Q: The target is a DUF2187 domain-containing protein from Vagococcus: MIGVNKDNVELGEKYNCKTSLLEREFSGTIIAKYENTCIVELLSCAFEDSQKALEYNNRFVIGFNDLA

The starting binder is a nanobody: QVQLQESGGGLVAAGGSLRLSCAASGNVSNINTTGWYRQAPGKERELVASILDLDLEHYADSVKGRFTISRDNAKNTVYLAMASLKPEDTAVYYCAAQELIRSSGSGGGARWNMYWGQGTQVTVSS

Computed backbone of the complex, before any changes:
Amino acid sequence: MIGVNKDNVELGEKYNCKTSLLEREFSGTIIAKYENTCIVELLSCAFEDSQKALEYNNRFVIGFNDLA
Amino acid sequence: QVQLQESGGGLVAAGGSLRLSCAASGNVSNINTTGWYRQAPGKERELVASILDLDLEHYADSVKGRFTISRDNAKNTVYLAMASLKPEDTAVYYCAAQELIRSSGSGGGARWNMYWGQGTQVTVSS
């Protein structure tokens, strides 16, 4: 089983994402890749995270180890 | 607009099982998170379970291991399978869905719309 890493992450593809900035995991699409992180645009999140996600403009810096 | 219709509630003995259904209709293409809340008399509405568009599931601690949320995208329907029911699970169960509305450009001007069903009663007798 190969985990998610820079080499197999694709721009525009959808992933489940972890961040300490929200209460629960969310899903979103990759809009930029860097050496150790990517920018994810949120598509869906837990009900209790909706307002917080808007405060971050629905975009998050996510390390590749926090993608699934 | 989105309409949510719950079904499957009823009276059941403790230890029993029920399966709730939430059928979504209307302009459903932008619904990304669907789930279930419940409200017992005199209590605040509480989240029971939710499912995101990549089938990421979340559960309240009080129902983990007993309830399972699932989705059939072909039918635009979300289910809540409830097992090992307890009198404490007695409540009106509401389907809820949220939609992310973008006004222009990616991420900018976004907002959430929340939709609710009318509720279905679940009563668990001792």

How does it sit?

A: All structures and binding outcomes here are computed, and none has been measured. Numbering is sequential along each chain, not by an antibody scheme.

The binder's Thr33, Tyr37, Leu47, Ser50, Ala96, Gln98 and Met114 surround target Phe47. CDR2 lies across the target's strands, while CDR1 and CDR3 hydrogen-bond to its backbone at Leu42, Leu43 and Cys45. Each trial mutates the parent, the best binder so far.

Q: The first trial changes serine 50 to glutamate and tyrosine 59 to leucine in CDR2. The serine packs against target Phe47; the tyrosine grazes target Arg24. How do they rate?

A: Beneficial, by prediction, and both carry forward. Glu50 packs against target Ala46 and Phe47 and hydrogen-bonds to Phe47's backbone, despite like-charged target Glu48 nearby. Leu59 makes no steady contact. Glutamate's longer reach may explain the gain, though neither mutation is isolated.

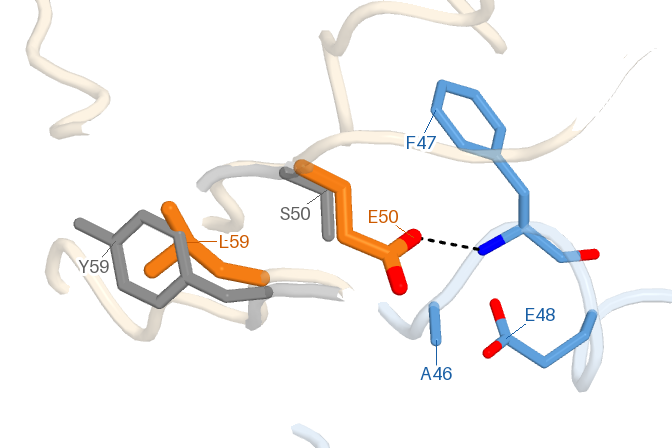
Serine 50 to glutamate and tyrosine 59 to leucine by target Ala46, Phe47 and Glu48, with old side chains gray, new ones orange and target residues blue. In every panel, a dashed line is a polar contact in that particular model; some don't hold up in repeat predictions, and the text doesn't count them.

Q: Leu52 packs against target Ser44 and Cys45; Asp53 salt-bridges to target Lys14 and makes a backbone hydrogen bond to Ser44. Do leucine 52 to glutamine and aspartate 53 to valine damage the interface?

A: No, predicted binding benefits, and both are kept. Gln52 retains the packing and hydrogen-bonds to target Ser44 and the backbone of Glu25 and Ser27. Val53 packs against target Leu43 and Ser44. An amide suited to exposed backbone, plus nonpolar packing, plausibly outweighs the lost salt bridge.

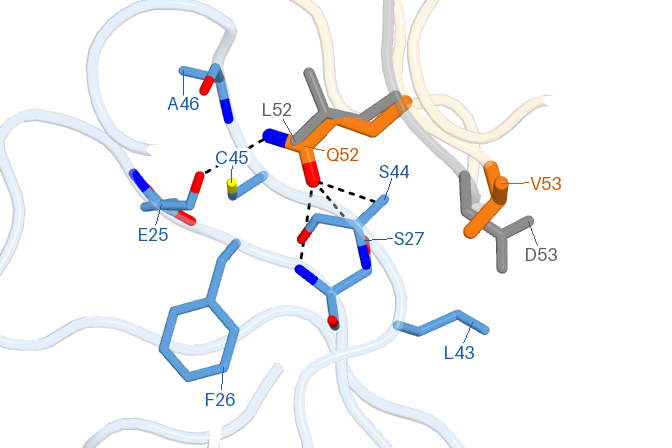
Leucine 52 to glutamine and aspartate 53 to valine by target Glu25, Ser27, Leu43 and Ser44.

Q: In CDR3, Arg102 hydrogen-bonds to target Leu42's backbone. Following arginine 102 to lysine, how does the binder compare?

A: It is predicted to bind comparably, and the parent stays. Lys102 only brushes target Glu41, so that bond seems dispensable.

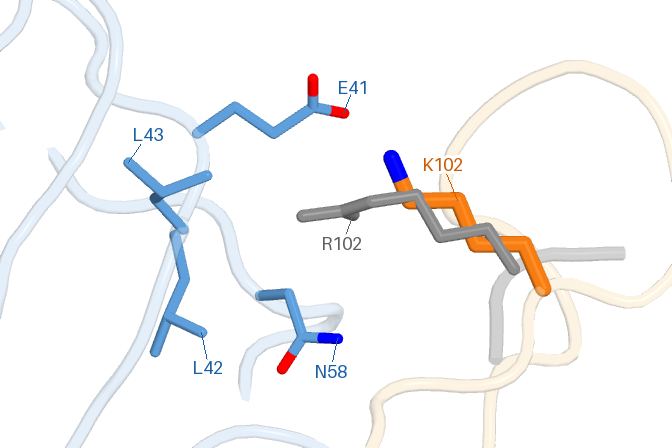
Arginine 102 to lysine by target Glu41 and Leu42.

Q: Gly35 in CDR1 grazes target Phe47. Trp112 in CDR3 packs against target Leu42, Cys45, Ser50 and Leu54 and hydrogen-bonds to that serine's backbone. True or false: glycine 35 to lysine with tryptophan 112 to tyrosine costs binding.

A: True, predicted binding falls sharply, and no reliable pose emerges. Lysine may crowd target Phe47, or tyrosine may underfill tryptophan's site.

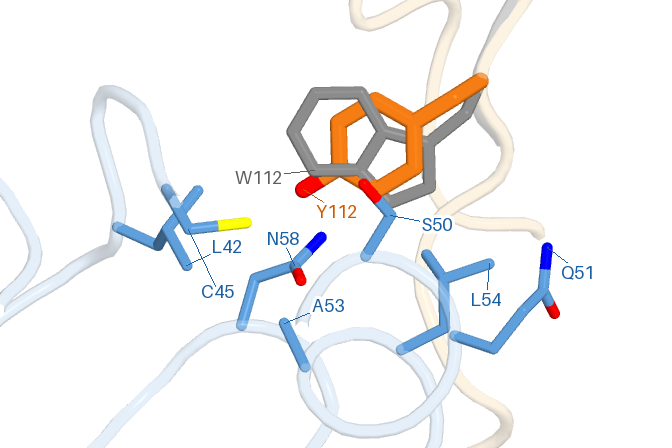
Tryptophan 112 to tyrosine, laid onto the parent's pose, by target Leu42, Cys45, Ser50 and Leu54.

Q: What would you expect from glycine 35 to serine alone, at that same light contact?

A: Weaker binding, in the prediction. Ser35 and binder Ala96 now pack against target Phe47, but binder Leu47 and Glu50 lose it. Even a small side chain seems to unseat the ring.

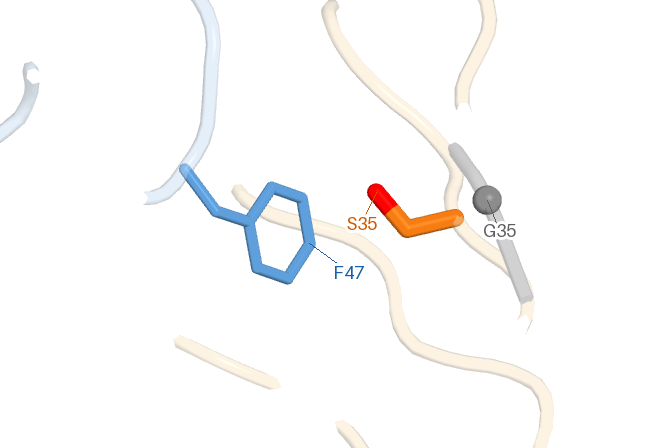
Glycine 35 to serine beside target Phe47.

Q: Thr33 in CDR1 hydrogen-bonds to target Cys45's backbone and packs against Phe47. Rate threonine 33 to asparagine.

A: It is computed to be beneficial and joins the parent. Asn33 makes the same contacts, while binder Gln52, Val53 and Gln98 each lose some, so the contacts don't explain the gain.

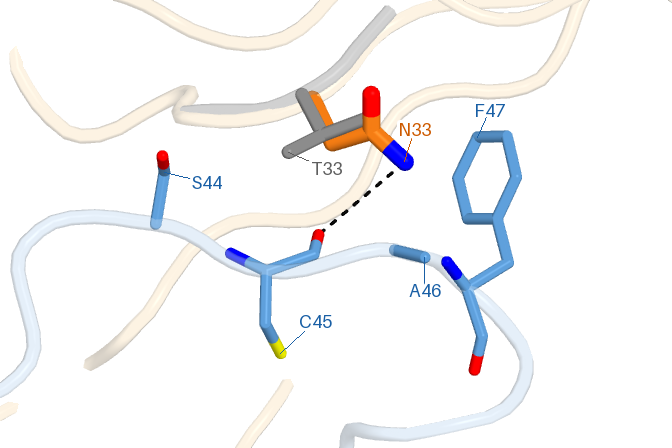
Threonine 33 to asparagine by target Cys45 and Phe47.

Q: Gln98 in CDR3 also bonds to target Cys45's backbone and packs against Phe47. Does glutamine 98 to asparagine do damage, paired with arginine 102 to tyrosine at the target Leu42 contact?

A: Yes, predicted binding suffers. Asn98 keeps the packing, Tyr102 skims target Glu41 and Asn58, and both positions lose their backbone bonds. Given the earlier lysine result, position 98 is the likelier cause.

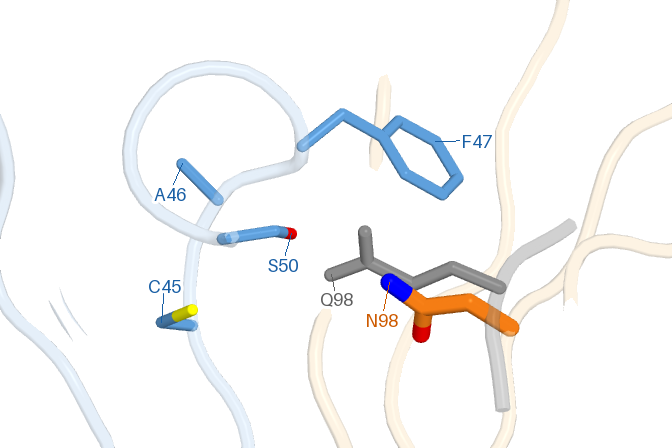
Glutamine 98 to asparagine by target Cys45 and Phe47.

Q: Ser106 in CDR3 has no steady target contact in the parent. How does serine 106 to asparagine compare?

A: Modelled binding is about equal. Asn106 finds no lasting partner either, which probably explains it.

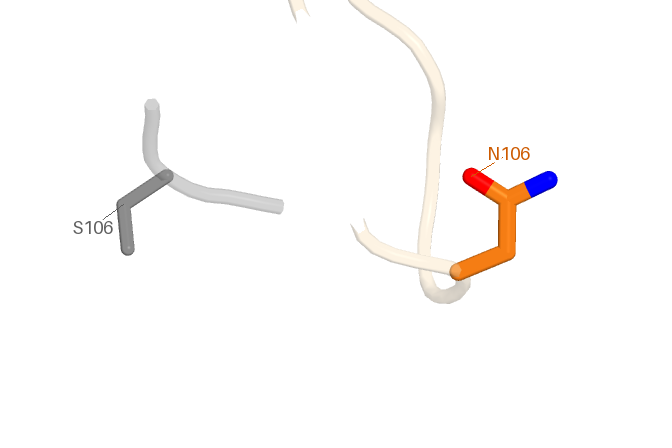
Serine 106 to asparagine, with the parent laid onto the new pose and no target residue close enough to draw.

Q: Arg102 bonds to target Leu42, and Gly107 in CDR3 touches nothing steadily. True or false: arginine 102 to tyrosine with glycine 107 to arginine costs binding.

A: False; predicted binding is retained, and the parent stands. Tyr102 brushes target Glu41, Leu42 and Asn58, and Arg107 nears like-charged target Arg59. Both positions appear peripheral.

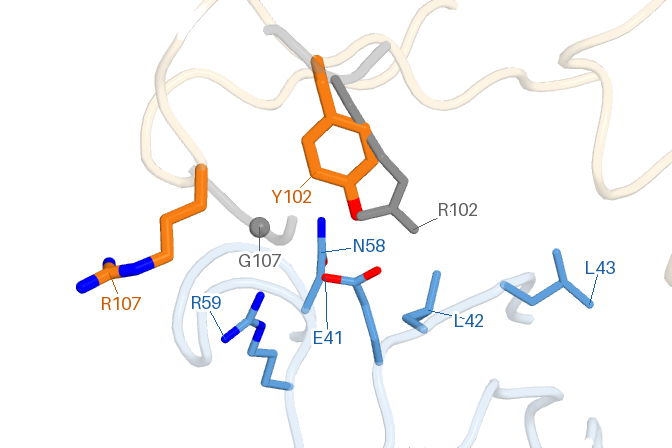
Arginine 102 to tyrosine and glycine 107 to arginine by target Glu41, Leu42, Asn58 and Arg59.

Q: Gln98 holds target Cys45 and Phe47, while Leu100 in CDR3 grazes target Leu42 and Asn58. What should glutamine 98 to glutamate with leucine 100 to valine do?

A: Greatly weaken predicted binding. Glu98 still packs against target Phe47 but bonds to target Ser50 instead of Cys45; Val100 only grazes target Asn58. Glutamate cannot donate to a backbone carbonyl and brings charge beside the ring, either of which may hurt, though valine could contribute.

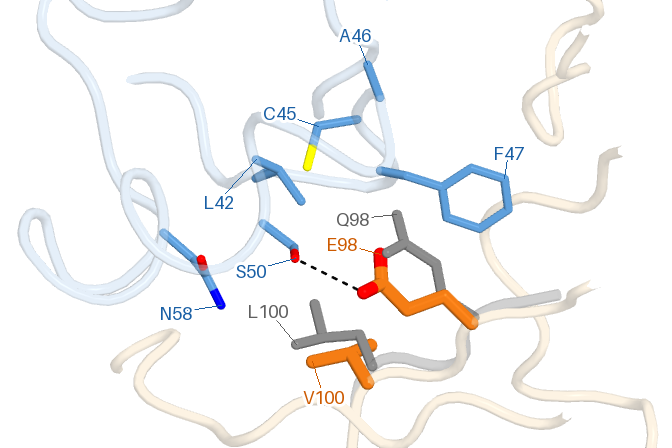
Glutamine 98 to glutamate and leucine 100 to valine by target Cys45, Phe47, Ser50 and Asn58.

Q: Rate glutamine 98 to asparagine alone, at those target Cys45 and Phe47 contacts.

A: Harmful, as modelled. The Cys45 bond disappears again, and regained contacts at binder Gln52 and Val53 don't compensate. The shorter amide probably cannot reach.

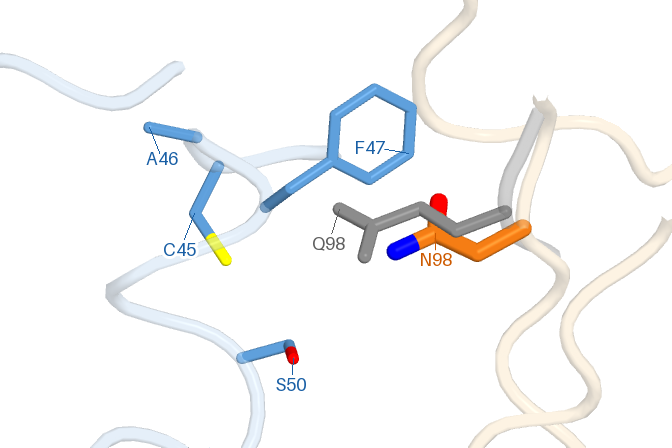
Glutamine 98 to asparagine by target Cys45, Phe47 and Ser50.

Q: Binder Leu54 in CDR2 packs against target Lys14, Ser27 and Leu43. Does leucine 54 to asparagine do damage, with glycine 35 to serine beside target Phe47?

A: Yes, predicted binding suffers badly. Asn54 trades its packing for a hydrogen bond to target Asn16. Ser35 has no steady contact, and binder Asn33, Tyr37 and Leu47 lose target Phe47. Two patches seem disturbed at once.

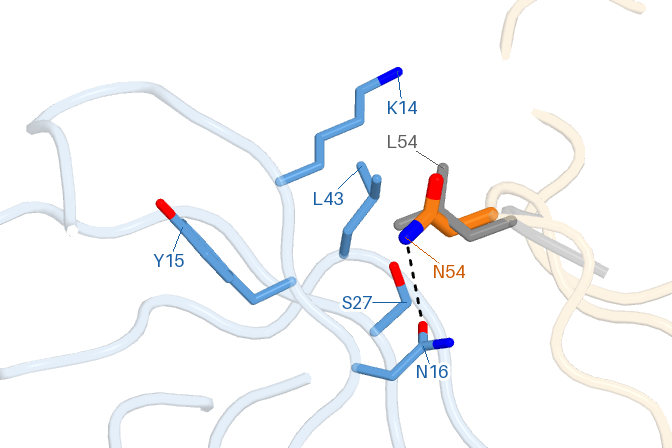
Leucine 54 to asparagine by target Lys14, Asn16, Ser27 and Leu43.

Q: Asn32 in CDR1 bonds to target Leu43's backbone and packs against Leu43 and Ser44; Ser104 in CDR3 lacks steady contacts. How does the binder compare following asparagine 32 to alanine and serine 104 to glycine?

A: Comparably, by prediction, so neither is kept. Ala32 packs only against target Ser44, and Gly104 stays free. Binder Gln98 switches its bond from target Cys45 to target Ser50, so losing the Cys45 bond may not fully explain the earlier results at 98.

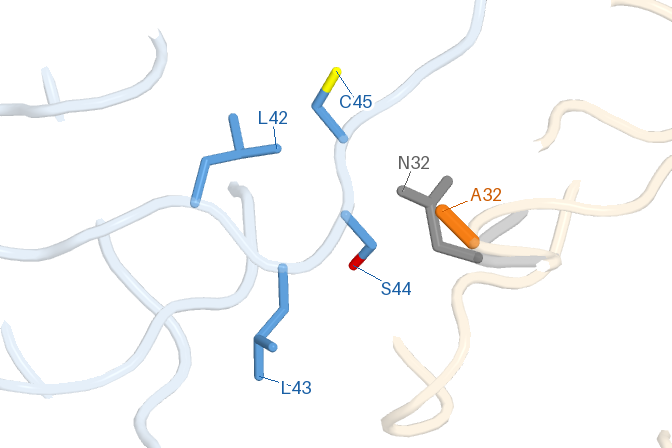
Asparagine 32 to alanine by target Leu43 and Ser44.

Q: Binder Glu50 holds target Ala46 and Phe47, and binder Leu54 rests on target Lys14, Ser27 and Leu43. True or false: glutamate 50 to proline with leucine 54 to isoleucine costs binding.

A: True, the predicted loss is large, with no dependable pose. Proline may distort the binder's strand, or isoleucine's branching may fit poorly.

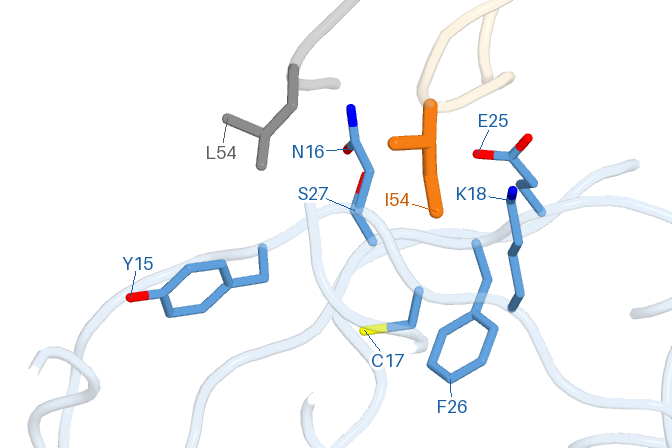
Leucine 54 to isoleucine, laid onto the parent's pose, by target Asn16, Glu25 and Ser27.

Q: What do you expect of glycine 107 to arginine alone, where glycine has no steady partner?

A: No real change in computed binding. Arg107 makes no lasting contact, suggesting it stays in solvent.

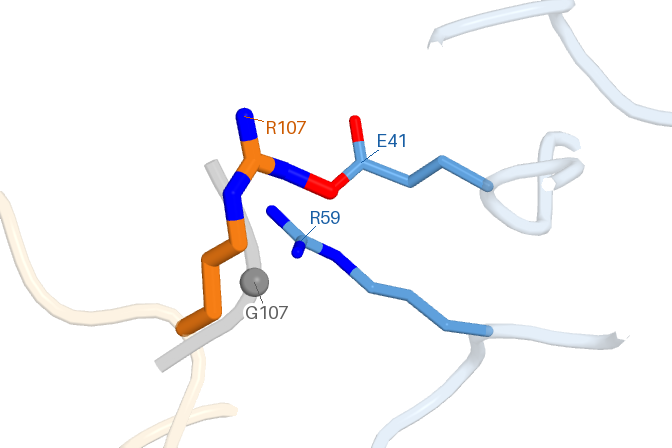
Glycine 107 to arginine near target Glu41 and Arg59.

Q: Gly35 grazes target Phe47, and Leu100 grazes target Leu42 and Asn58. Rate glycine 35 to tyrosine with leucine 100 to tyrosine.

A: Very harmful in the prediction, which gives no trustworthy pose. Crowding at 35 would fit the serine results, but Tyr100 may share the blame.

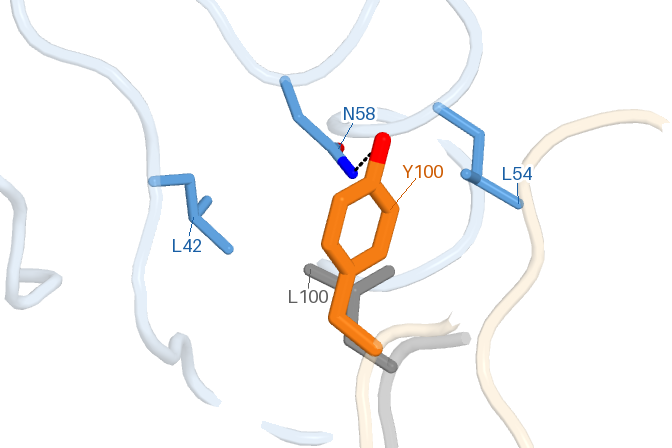
Leucine 100 to tyrosine by target Leu42, Leu54 and Asn58.

Q: Does glycine 107 to tyrosine, at that unengaged position, damage the interface?

A: No, predicted binding holds, and the parent stays. The ring finds no steady partner, so bulk seems irrelevant here.

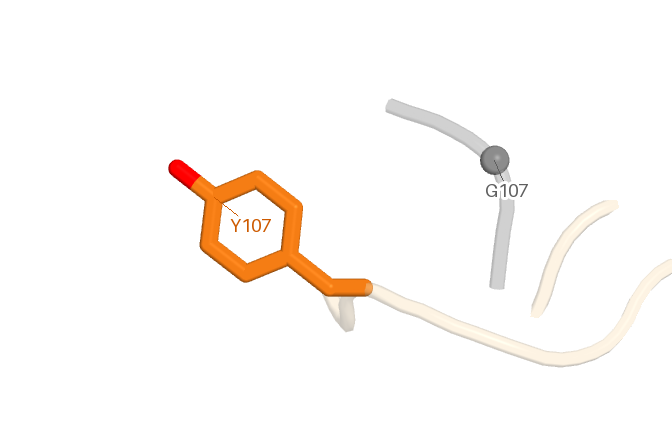
Glycine 107 to tyrosine, with the parent laid onto the new pose and no target residue close enough to draw.

Q: Asn33 holds target Cys45 and Phe47; binder Leu54 covers target Lys14, Ser27 and Leu43. How do asparagine 33 to serine and leucine 54 to proline compare with the parent?

A: Predicted binding is far worse. Ser33 keeps its contacts, but Pro54 merely brushes target Ser27, and binder Val53 loses target Leu43. That points toward proline, without isolating it.

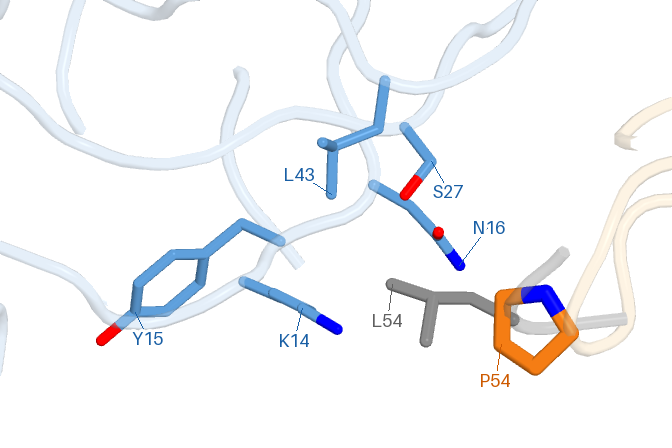
Leucine 54 to proline by target Lys14, Ser27 and Leu43.

Q: Gly35 and CDR3's Ala96 both lightly touch target Phe47. True or false: glycine 35 to proline with alanine 96 to threonine costs binding.

A: True, modelled binding drops steeply. Pro35 still grazes the ring and Thr96 has no steady contact, while binder Asn33, Leu47 and Glu50 stop packing against it. Added bulk probably spoils the pocket.

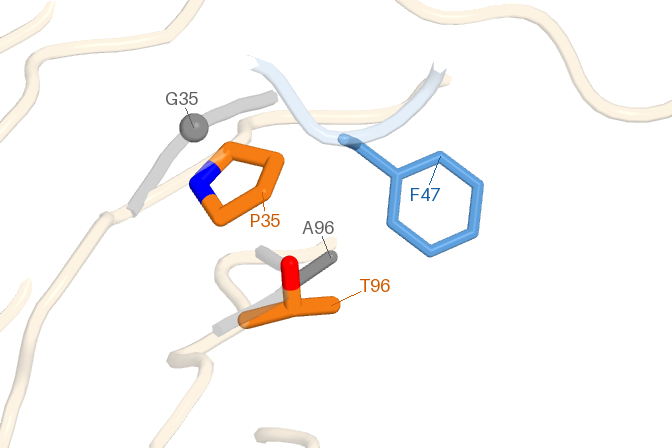
Glycine 35 to proline and alanine 96 to threonine beside target Phe47.

Q: Which design is best overall?

A: The one carrying Asn33, Glu50, Gln52, Val53 and Leu59. It has a confident modelled interface and is predicted to bind far better than the start: QVQLQESGGGLVAAGGSLRLSCAASGNVSNINNTGWYRQAPGKERELVAEIQVLDLEHLADSVKGRFTISRDNAKNTVYLAMASLKPEDTAVYYCAAQELIRSSGSGGGARWNMYWGQGTQVTVSS

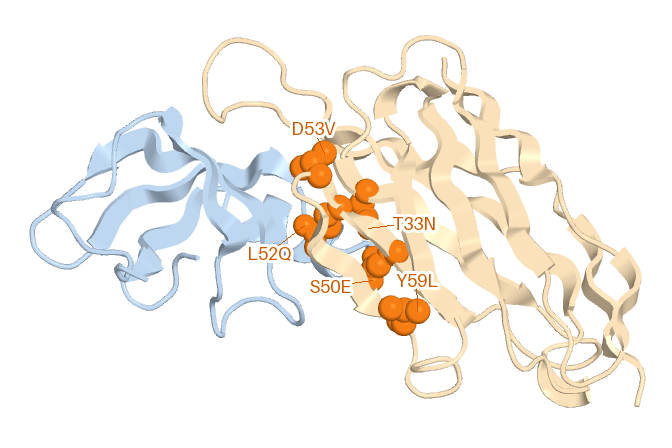
The final complex, target pale blue and binder pale orange, with side chains that differ from the start as orange spheres.

Q: What does this target want from a binder?

A: The predictions favor a pocket for target Phe47, lined by binder Asn33, Tyr37, Leu47, Glu50, Gln98 and Met114, with glycine at 35 leaving room. They favor neutral amides at 33, 52 and 98, long ones at the latter two, within reach of the target's backbone. Nonpolar Val53 and Leu54 cover the target's strands, and bulky Trp112 lies against its helix, although these were only changed in paired mutations.

Binder positions 32, 102, 104, 106 and 107 tolerate the substitutions tried, with no predicted gain. The predictions disfavor a side chain at 35 and a shorter one at 98 and, less certainly, charge at 98, proline in CDR2 or replacing the binder's Leu54.